# A nanobody on the strands of an AsnC/Lrp domain

A tyrosine near the start of the target chain offers a binder two kinds of chemistry: an aromatic ring to lean against and a hydroxyl to hydrogen-bond with. It lies among β-strands whose greasy side chains are bordered by lysines. The target is an AsnC/Lrp ligand binding domain-containing transcription regulator from Nitrososphaerota, and the binder is a 124-residue nanobody. No experiments were used, so all structures and binding effects here are computational predictions.

Target sequence: MTHTAYVLISCVMGQEHAVLDKIKEIPQIKTALITFGEYDLVAKIQADSSQEMAHIISSQIRQIQKIRSTITLHVV

Starting nanobody: DVQLVESGGGLVHPGGSLRLSCAASGRTSSIDAMGWFRQAPGKDREFVAAIIPEIGYPYYADSVQGRFTISRDNDKNSVYLQMNSLKPEDTAVYYCAALGDDGTENSPDDYAYWGRGTQVTVSS

Predicted structure:
Amino acid sequence: MTHTAYVLISCVMGQEHAVLDKIKEIPQIKTALITFGEYDLVAKIQADSSQEMAHIISSQIRQIQKIRSTITLHVV
Amino acid sequence: DVQLVESGGGLVHPGGSLRLSCAASGRTSSIDAMGWFRQAPGKDREFVAAIIPEIGYPYYADSVQGRFTISRDNDKNSVYLQMNSLKPEDTAVYYCAALGDDGTENSPDDYAYWGRGTQVTVSS
């Protein structure tokens, strides 16, 4: 079963492309976009399990330097 | 593949409003972002606004922030651009577009699917 989530990412000013480059290194990232709203980036993740999803978000995305905050939206 | 059809363009006076529609058909489940670009005579095609249909998250170019609102109707596979407080500088052909693989920068090169365009003219 494919699990889908979107992570909305706020970055240190001027670091959006550096964070984007690190996000795109993660194999489970389907789409990563620079946006102009309250958040600077949106990343779409697809994973095979809830455990894999949690690992991607907590151990890979949130460990990237220059992220200020994230919000995760899980798709049911 | 995906087909995109725009409608709603026209002629309006400065300060007026228009609402553009774009209906998607085909393999629409692959669309991660959908929105609008515009091209004025003699200028490059530029990003206007987009929305992530699955979560309803909109984003805008600085030049239209606060004046334009993008929205979606997933039942109709459609997005809408409400354009308020229109200025002569908004005159352009408006193209509906949908994101292709690995697009990140909101340049025309990041978008794989395009409509034919609808003319918007803001004139006294």

Numbering runs sequentially along each chain, without an antibody scheme. The binder's CDR1 loop meets target Thr31 and Lys44, and CDR2 covers the area around target Tyr6. CDR3 follows the strand containing target Ile34, beside a helix carrying Leu20 and Lys24. Substitutions always refer to the binder, and each variant is built on and compared with the working design, the best so far.

## CDR2 and the face of the sheet

We begin with Ile52Arg, Tyr59Arg and Gly103Asn. Ile52 rests on target Tyr6, Leu33 and Val42, Tyr59 lies against target Thr35, and Gly103 grazes target Ala32 and Leu33. The combination greatly weakens predicted binding. The variant cannot be placed reliably on the target. A charged arginine in the greasy spot at 52 is a plausible cause, but the three effects cannot be separated.

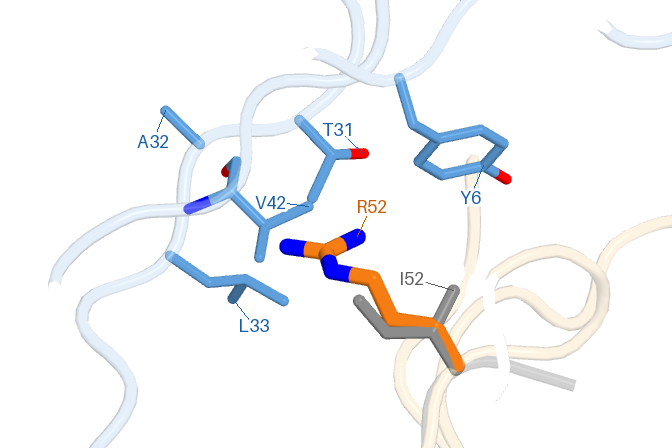
Ile52Arg near target Tyr6, Leu33 and Val42, with the variant laid onto the earlier pose, the old side chain gray, the new one orange and target residues blue. The close-ups each come from a single predicted structure, whose polar contacts are dashed; some don't hold up in repeat predictions, and the text doesn't count them.

The next variant combines Tyr57Phe, Tyr59Arg and Gly103Thr. Tyr57 touches target Leu8 and Val42, while Tyr59 and Gly103 start as above. All told, it is predicted to bind much more weakly. Phe57 keeps Leu8, Arg59 hydrogen-bonds to Thr35, and Thr103 pairs its backbone with target Ala32. However, CDR3 loses its hydrogen bonds to target Ile34 and His17, so the new bonds may come at the price of a displaced loop.

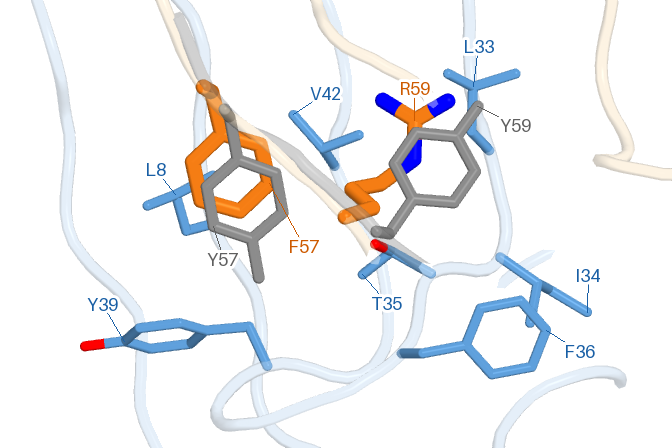
Tyr57Phe and Tyr59Arg near target Leu8, Thr35 and Val42.

Glu54Trp replaces a residue that touches target Tyr6 and Val75, hydrogen-bonds to Tyr6 and forms a salt bridge with target Lys44. The consequence is a large drop in computed binding. Tryptophan still touches Tyr6 and Val75, but both polar interactions vanish. Although other binder residues gain some packing, bulk seems a poor substitute for a well-placed carboxylate.

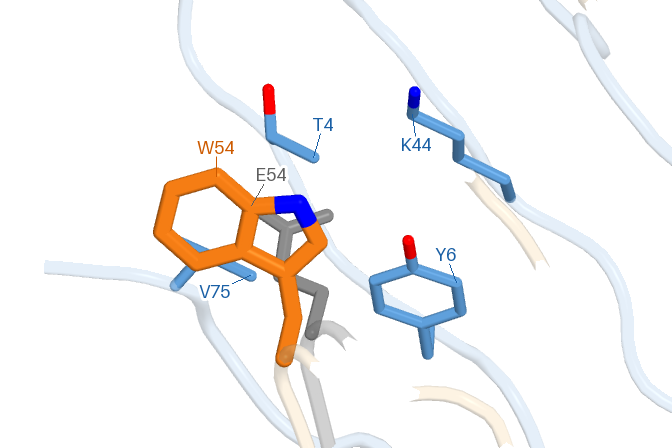
Glu54Trp beside target Tyr6, Lys44 and Val75.

Now come Asp32Glu, Tyr57Phe and Tyr59Trp. Asp32 hydrogen-bonds to target Thr31 and pairs with Lys44, while the tyrosines cover target Leu8, Val42 and Thr35. In terms of predicted binding, this is an improvement, and it becomes the working design. Glu32 keeps only the salt bridge, Phe57 touches Leu8 and Thr35, and Trp59 spreads across target Leu33, Thr35 and Phe36. The broader ring may help, though this variant alone cannot assign the credit.

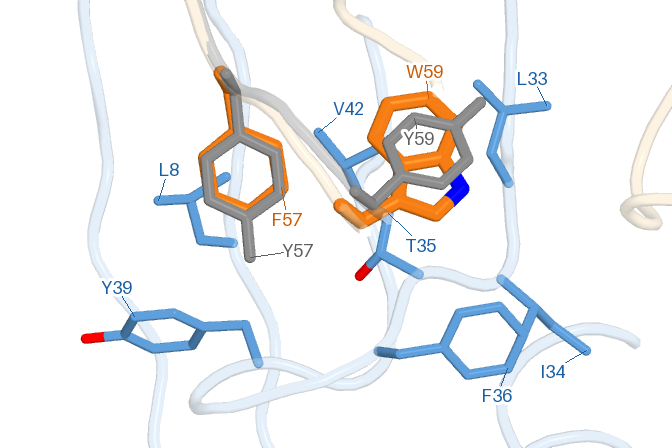
Tyr57Phe and Tyr59Trp near target Leu8, Leu33, Thr35 and Phe36.

## CDR3 beside the strand

Asp102Ser alters a residue with no lasting hold on the target. It has essentially no effect on predicted binding, and the working design stays. Serine makes no steady contact either, which probably explains the indifference. Binder Trp59 slips off target Leu33 without evident cost.

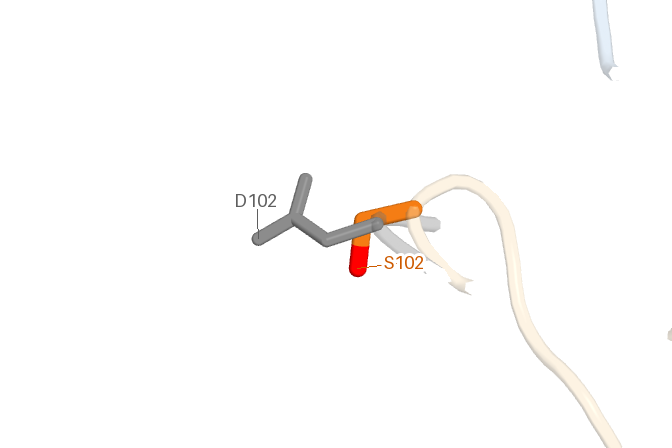
Asp102Ser, with no target residue close enough to be drawn.

Asn106Arg removes an amide that hydrogen-bonds to the backbone of target Ile34 and lies against Phe36. Overall, this variant is expected to bind more weakly. Arginine finds no stable partner, and the hydrogen bonds from binder Thr104 to Ile34 and from binder Glu105 to target His17 also disappear. The short asparagine may help seat the whole loop.

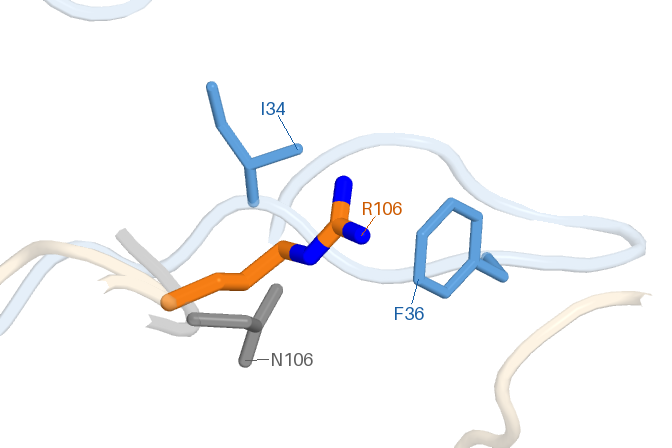
Asn106Arg near target Ile34 and Phe36.

## Around target Tyr6 and Leu33

Ile52Met and Ile55Met change two residues that both lean on target Tyr6, with Ile52 also touching Val42. For this pair, modelled binding worsens sharply. Yet Met52 adds target Thr31 and Leu33, and Met55 adds target Leu73. Meanwhile, binder Thr104 loses its backbone bond to Ile34 and Asn106 leaves Phe36. The longer, more flexible side chains may gain their contacts while disturbing the fit elsewhere.

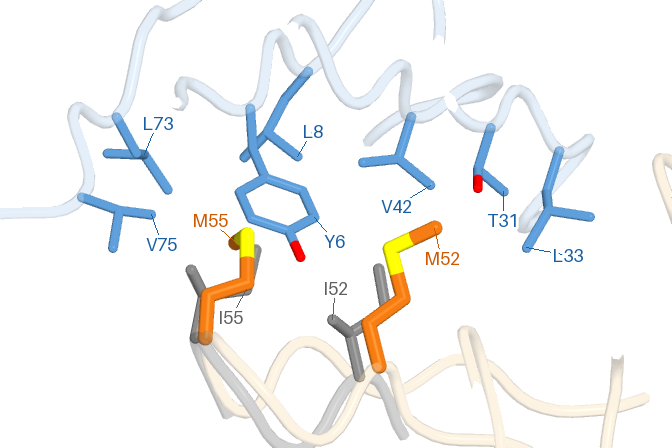
Ile52Met and Ile55Met among target Tyr6, Leu33, Val42 and Leu73.

Ile55Glu comes with Leu99Tyr, replacing contacts with target Tyr6 and Leu33, respectively. For predicted binding, this is a long step backward. No trustworthy arrangement of the complex emerges. Either a charge against the tyrosine ring or extra bulk against the leucine could be responsible.

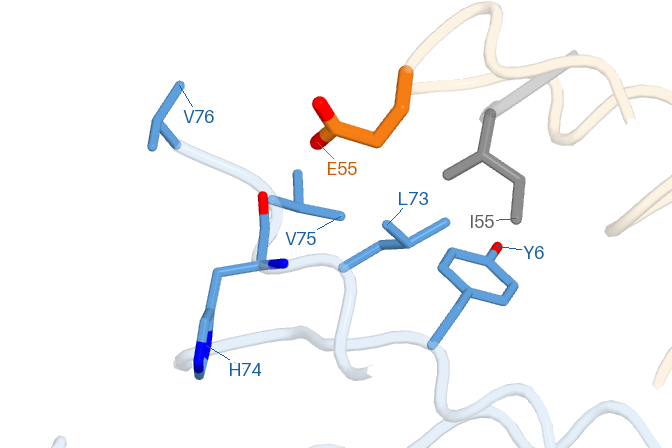
Ile55Glu near target Tyr6, Leu73 and Val75.

## The patch around target Thr35 and Phe36

Trp59Tyr restores the original residue where tryptophan spans target Leu33, Thr35 and Phe36. It weakens predicted binding. Tyrosine reaches only Thr35. Because this substitution stands alone, it shows that tryptophan contributes to the working design, probably by covering more nonpolar surface.

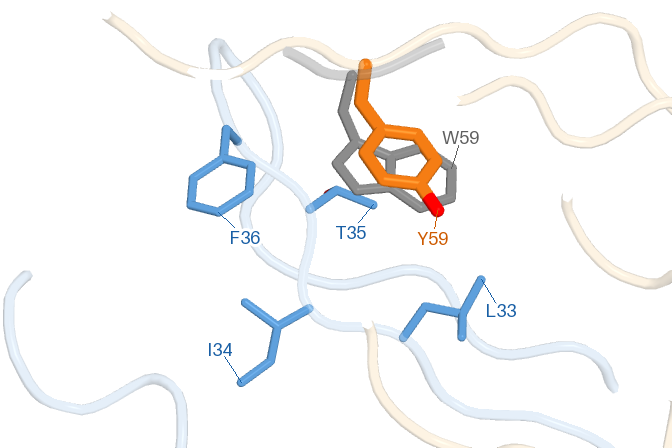
Trp59Tyr beside target Leu33, Thr35 and Phe36.

Another variant joins Ala33Val, Trp59Tyr and Asn106Arg. Binder Ala33 just brushes target Leu33, Trp59 spans its patch, and Asn106 holds target Ile34 and Phe36. Taken together, they give weaker computed binding. Val33 meets Leu33, but binder Leu99 leaves it, and Tyr59 keeps only Thr35. Arg106 touches target His17 and Leu20, close to the like charge of Lys24, and CDR3 again loses hydrogen bonds. The tyrosine and arginine are each unfavorable alone, so little can be concluded about the valine.

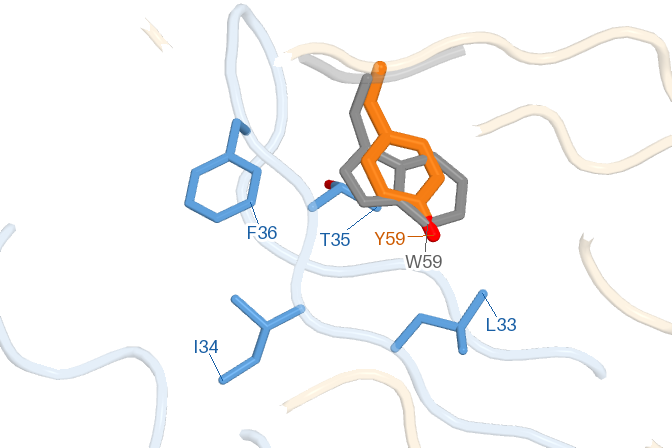
Trp59Tyr, one of this variant's substitutions, near target Leu33, Thr35 and Phe36.

Phe57Ile and Trp59Tyr shrink the side chains covering target Leu8, Leu33, Thr35 and Phe36. Here predicted binding falls steeply. Ile57 has no dependable contact, and Tyr59 again touches only Thr35. The loss exceeds that of Trp59Tyr alone, suggesting that isoleucine, branched close to its backbone, lacks the shape to reach the sheet from 57.

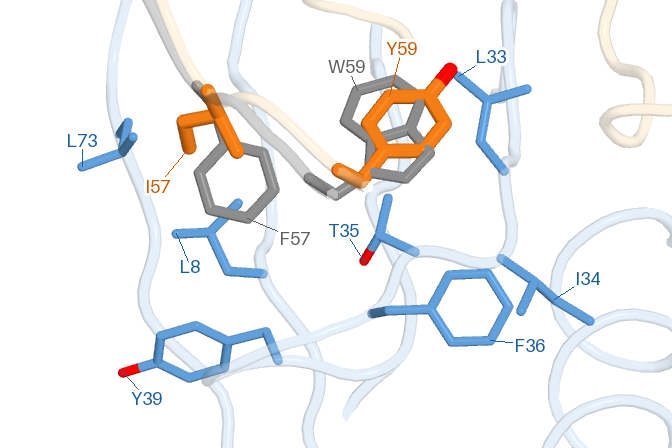
Phe57Ile and Trp59Tyr near target Leu8, Thr35 and Phe36.

## The helix and the neighboring sheet

Thr104Asp changes a residue that touches target Lys24 and pairs its backbone with Ile34. It is neither a gain nor a loss in predicted binding, so it is not carried forward. Aspartate keeps the backbone bond, touches target Leu20 and forms a salt bridge with Lys24. The new charge pair may only repay the cost of taking both groups out of water.

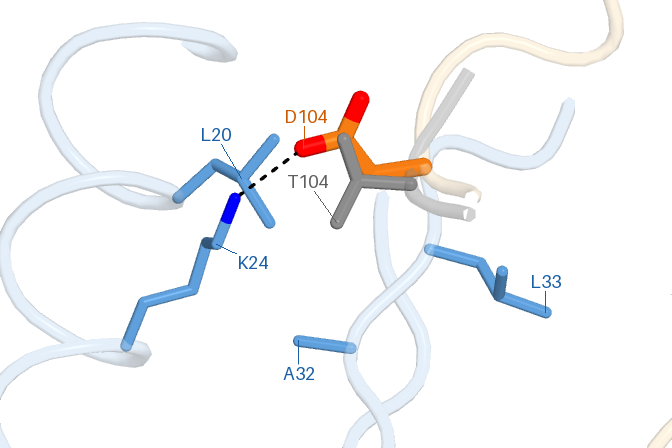
Thr104Asp near target Leu20 and Lys24.

Trp59Ile removes the ring lying across target Leu33, Thr35 and Phe36. It severely weakens modelled binding. Isoleucine retains only Thr35, and binder Asn106 loses Phe36. Being hydrophobic is apparently not enough here: the order tryptophan, tyrosine, isoleucine suggests a need for a broad, flat surface.

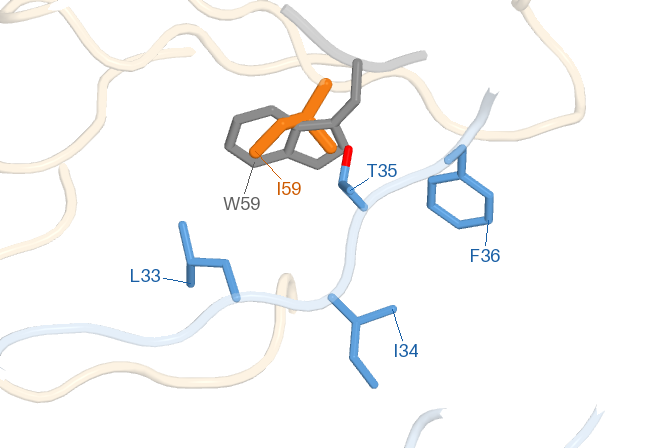
Trp59Ile beside target Leu33, Thr35 and Phe36.

Ile55Tyr, Glu105Gln and Asn106Met arrive together. Ile55 leans on target Tyr6, Glu105 hydrogen-bonds to target His17, and Asn106 engages target Ile34 and Phe36. In all, this variant is expected to bind far more weakly. Its position on the target is too uncertain to read contacts from. Crowding at 55 and loss of the amide at 106 are both possible causes.

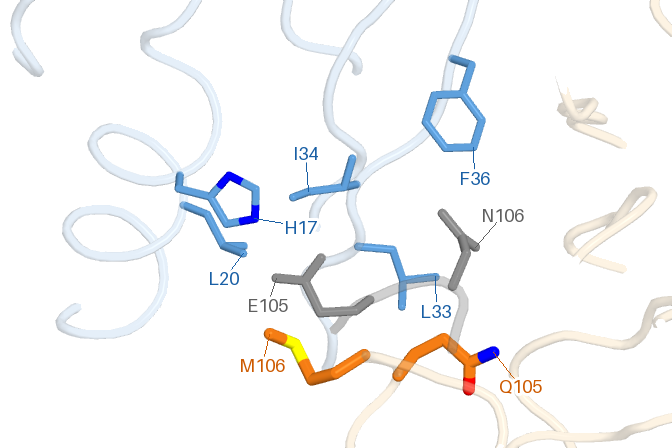
Glu105Gln and Asn106Met near target His17, Ile34 and Phe36, with the variant laid onto the earlier pose.

## The lysine edges of the site

Glu32Asp and Phe57Leu alter a salt bridge to target Lys44 and a ring touching target Leu8 and Thr35. With this pair, predicted binding holds, and the working design is unchanged. Asp32 keeps the bridge and regains the hydrogen bond to target Thr31, while Leu57 settles on target Val42. Both replacements seem to preserve the necessary chemistry, although opposing effects could be cancelling.

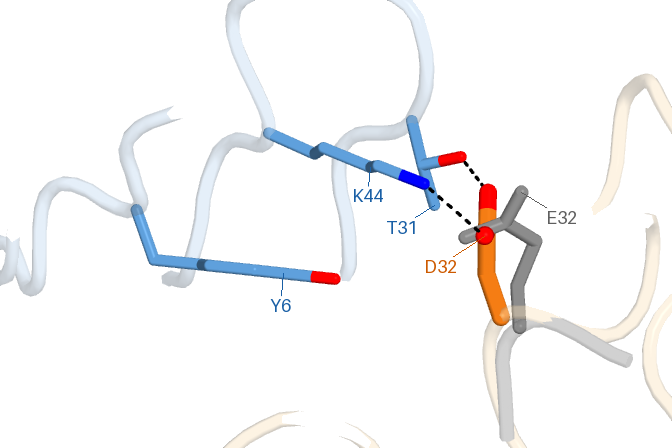
Glu32Asp near target Thr31 and Lys44.

Glu54Trp returns with Thr104Trp and Asn106Ile. The old residues bond to target Tyr6 and Lys44 from position 54, and to the target's Ile34 backbone from 104 and 106. The result is a major step backward in computed binding. Trp54 touches target Thr4, Tyr6 and Val75, Trp104 touches target Lys24, Ile29 and Ala32, and Ile106 only skims Ile34. All those polar bonds are gone, as is the one to target His17. Glu54Trp is costly enough alone to obscure what the others do.

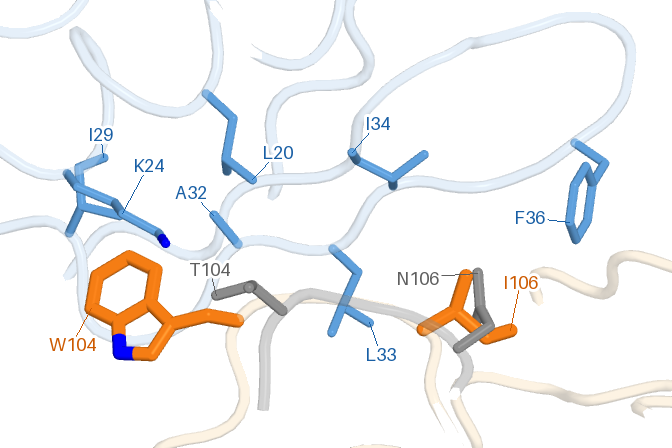
Thr104Trp and Asn106Ile near target Lys24, Ala32, Ile34 and Phe36.

## CDR1 and CDR3 around target Leu33

Ala33Val and Gly100Thr change an alanine that brushes target Leu33 and a glycine with no regular contact. The pair improves predicted binding and enters the working design. Val33 still only brushes Leu33, and Thr100 stays clear of the target. Binder Thr104 gains target Leu20, while Leu99 loses Leu33. These contacts do not explain the gain, though replacing a glycine might stiffen the loop.

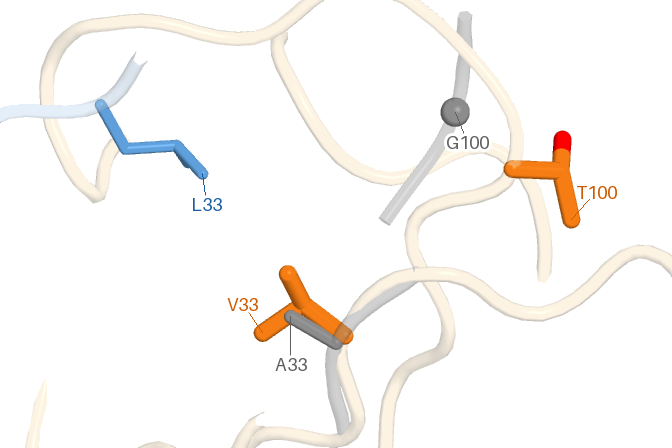
Ala33Val and Gly100Thr, with target Leu33.

Glu32Gln and Phe57Ser take away the charge paired with target Lys44 and the ring over target Leu8 and Thr35. Altogether, the variant is predicted to bind much more weakly. Gln32 manages a neutral hydrogen bond to Lys44, and Ser57 falls out of contact. The contrast with the tolerated aspartate and leucine suggests that charge at 32, nonpolar reach at 57, or both matter.

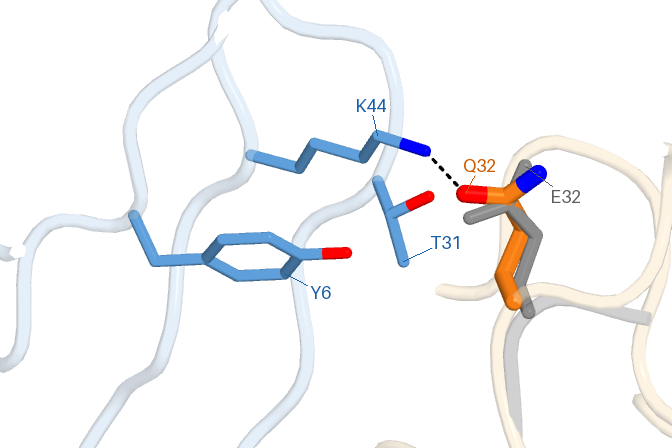
Glu32Gln near target Thr31 and Lys44.

Glu105Val replaces a residue that lies against target His17 and hydrogen-bonds to it. The consequence is better predicted binding, and the valine is kept. Val105 touches target Leu33 and pairs its backbone with Ile34. Binder Glu32 gains a hydrogen bond to Thr31 and Val33 closes on Leu33, while Ile52, Phe57 and Thr104 each give up some packing. Valine favors extended backbones, so it plausibly helps CDR3 lie along the target strand.

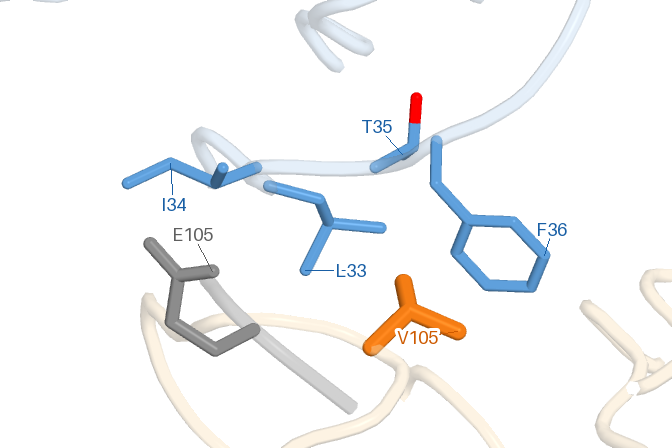
Glu105Val near target Leu33 and Ile34, with the old binder laid onto the new pose.

## What the target asks of a binder

The best design overall carries Asp32Glu, Ala33Val, Tyr57Phe, Tyr59Trp, Gly100Thr and Glu105Val. It is predicted to bind far better than the starting nanobody, with a confidently modelled interface.

Final sequence: DVQLVESGGGLVHPGGSLRLSCAASGRTSSIEVMGWFRQAPGKDREFVAAIIPEIGFPWYADSVQGRFTISRDNDKNSVYLQMNSLKPEDTAVYYCAALTDDGTVNSPDDYAYWGRGTQVTVSS

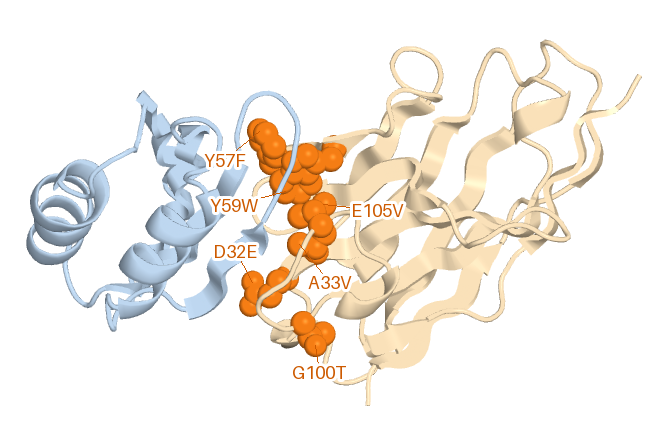
The final complex, with the target pale blue, the binder pale orange and side chains that differ from the start as orange spheres.

The predictions favor acidic residues facing target Lys44: glutamate at binder 54, which also bonds to target Tyr6, and glutamate or aspartate at 32. On the sheet they favor tryptophan at 59, over target Thr35 and Phe36, and a side chain at 57 that reaches target Leu8 or Val42, such as phenylalanine or leucine. The isoleucines at 52 and 55 are worth keeping against target Tyr6, though they were only changed in combinations.

For CDR3, the predictions favor valine at 105, asparagine at 106 and backbone pairing with the target strand. In the final model, binder Gly103 and Val105 supply that pairing, Asn106 joins framework Phe47 against target Phe36, and the once idle Asp102 forms a salt bridge with target Lys24. Val33 and Thr100 are supported only as a pair.

The changes to avoid are trading the carboxylate at 54 for bulk, shrinking the ring at 59 and placing arginine at 106. Charges on the greasy face and extra contacts that unseat CDR3 also accompany weaker predicted binding.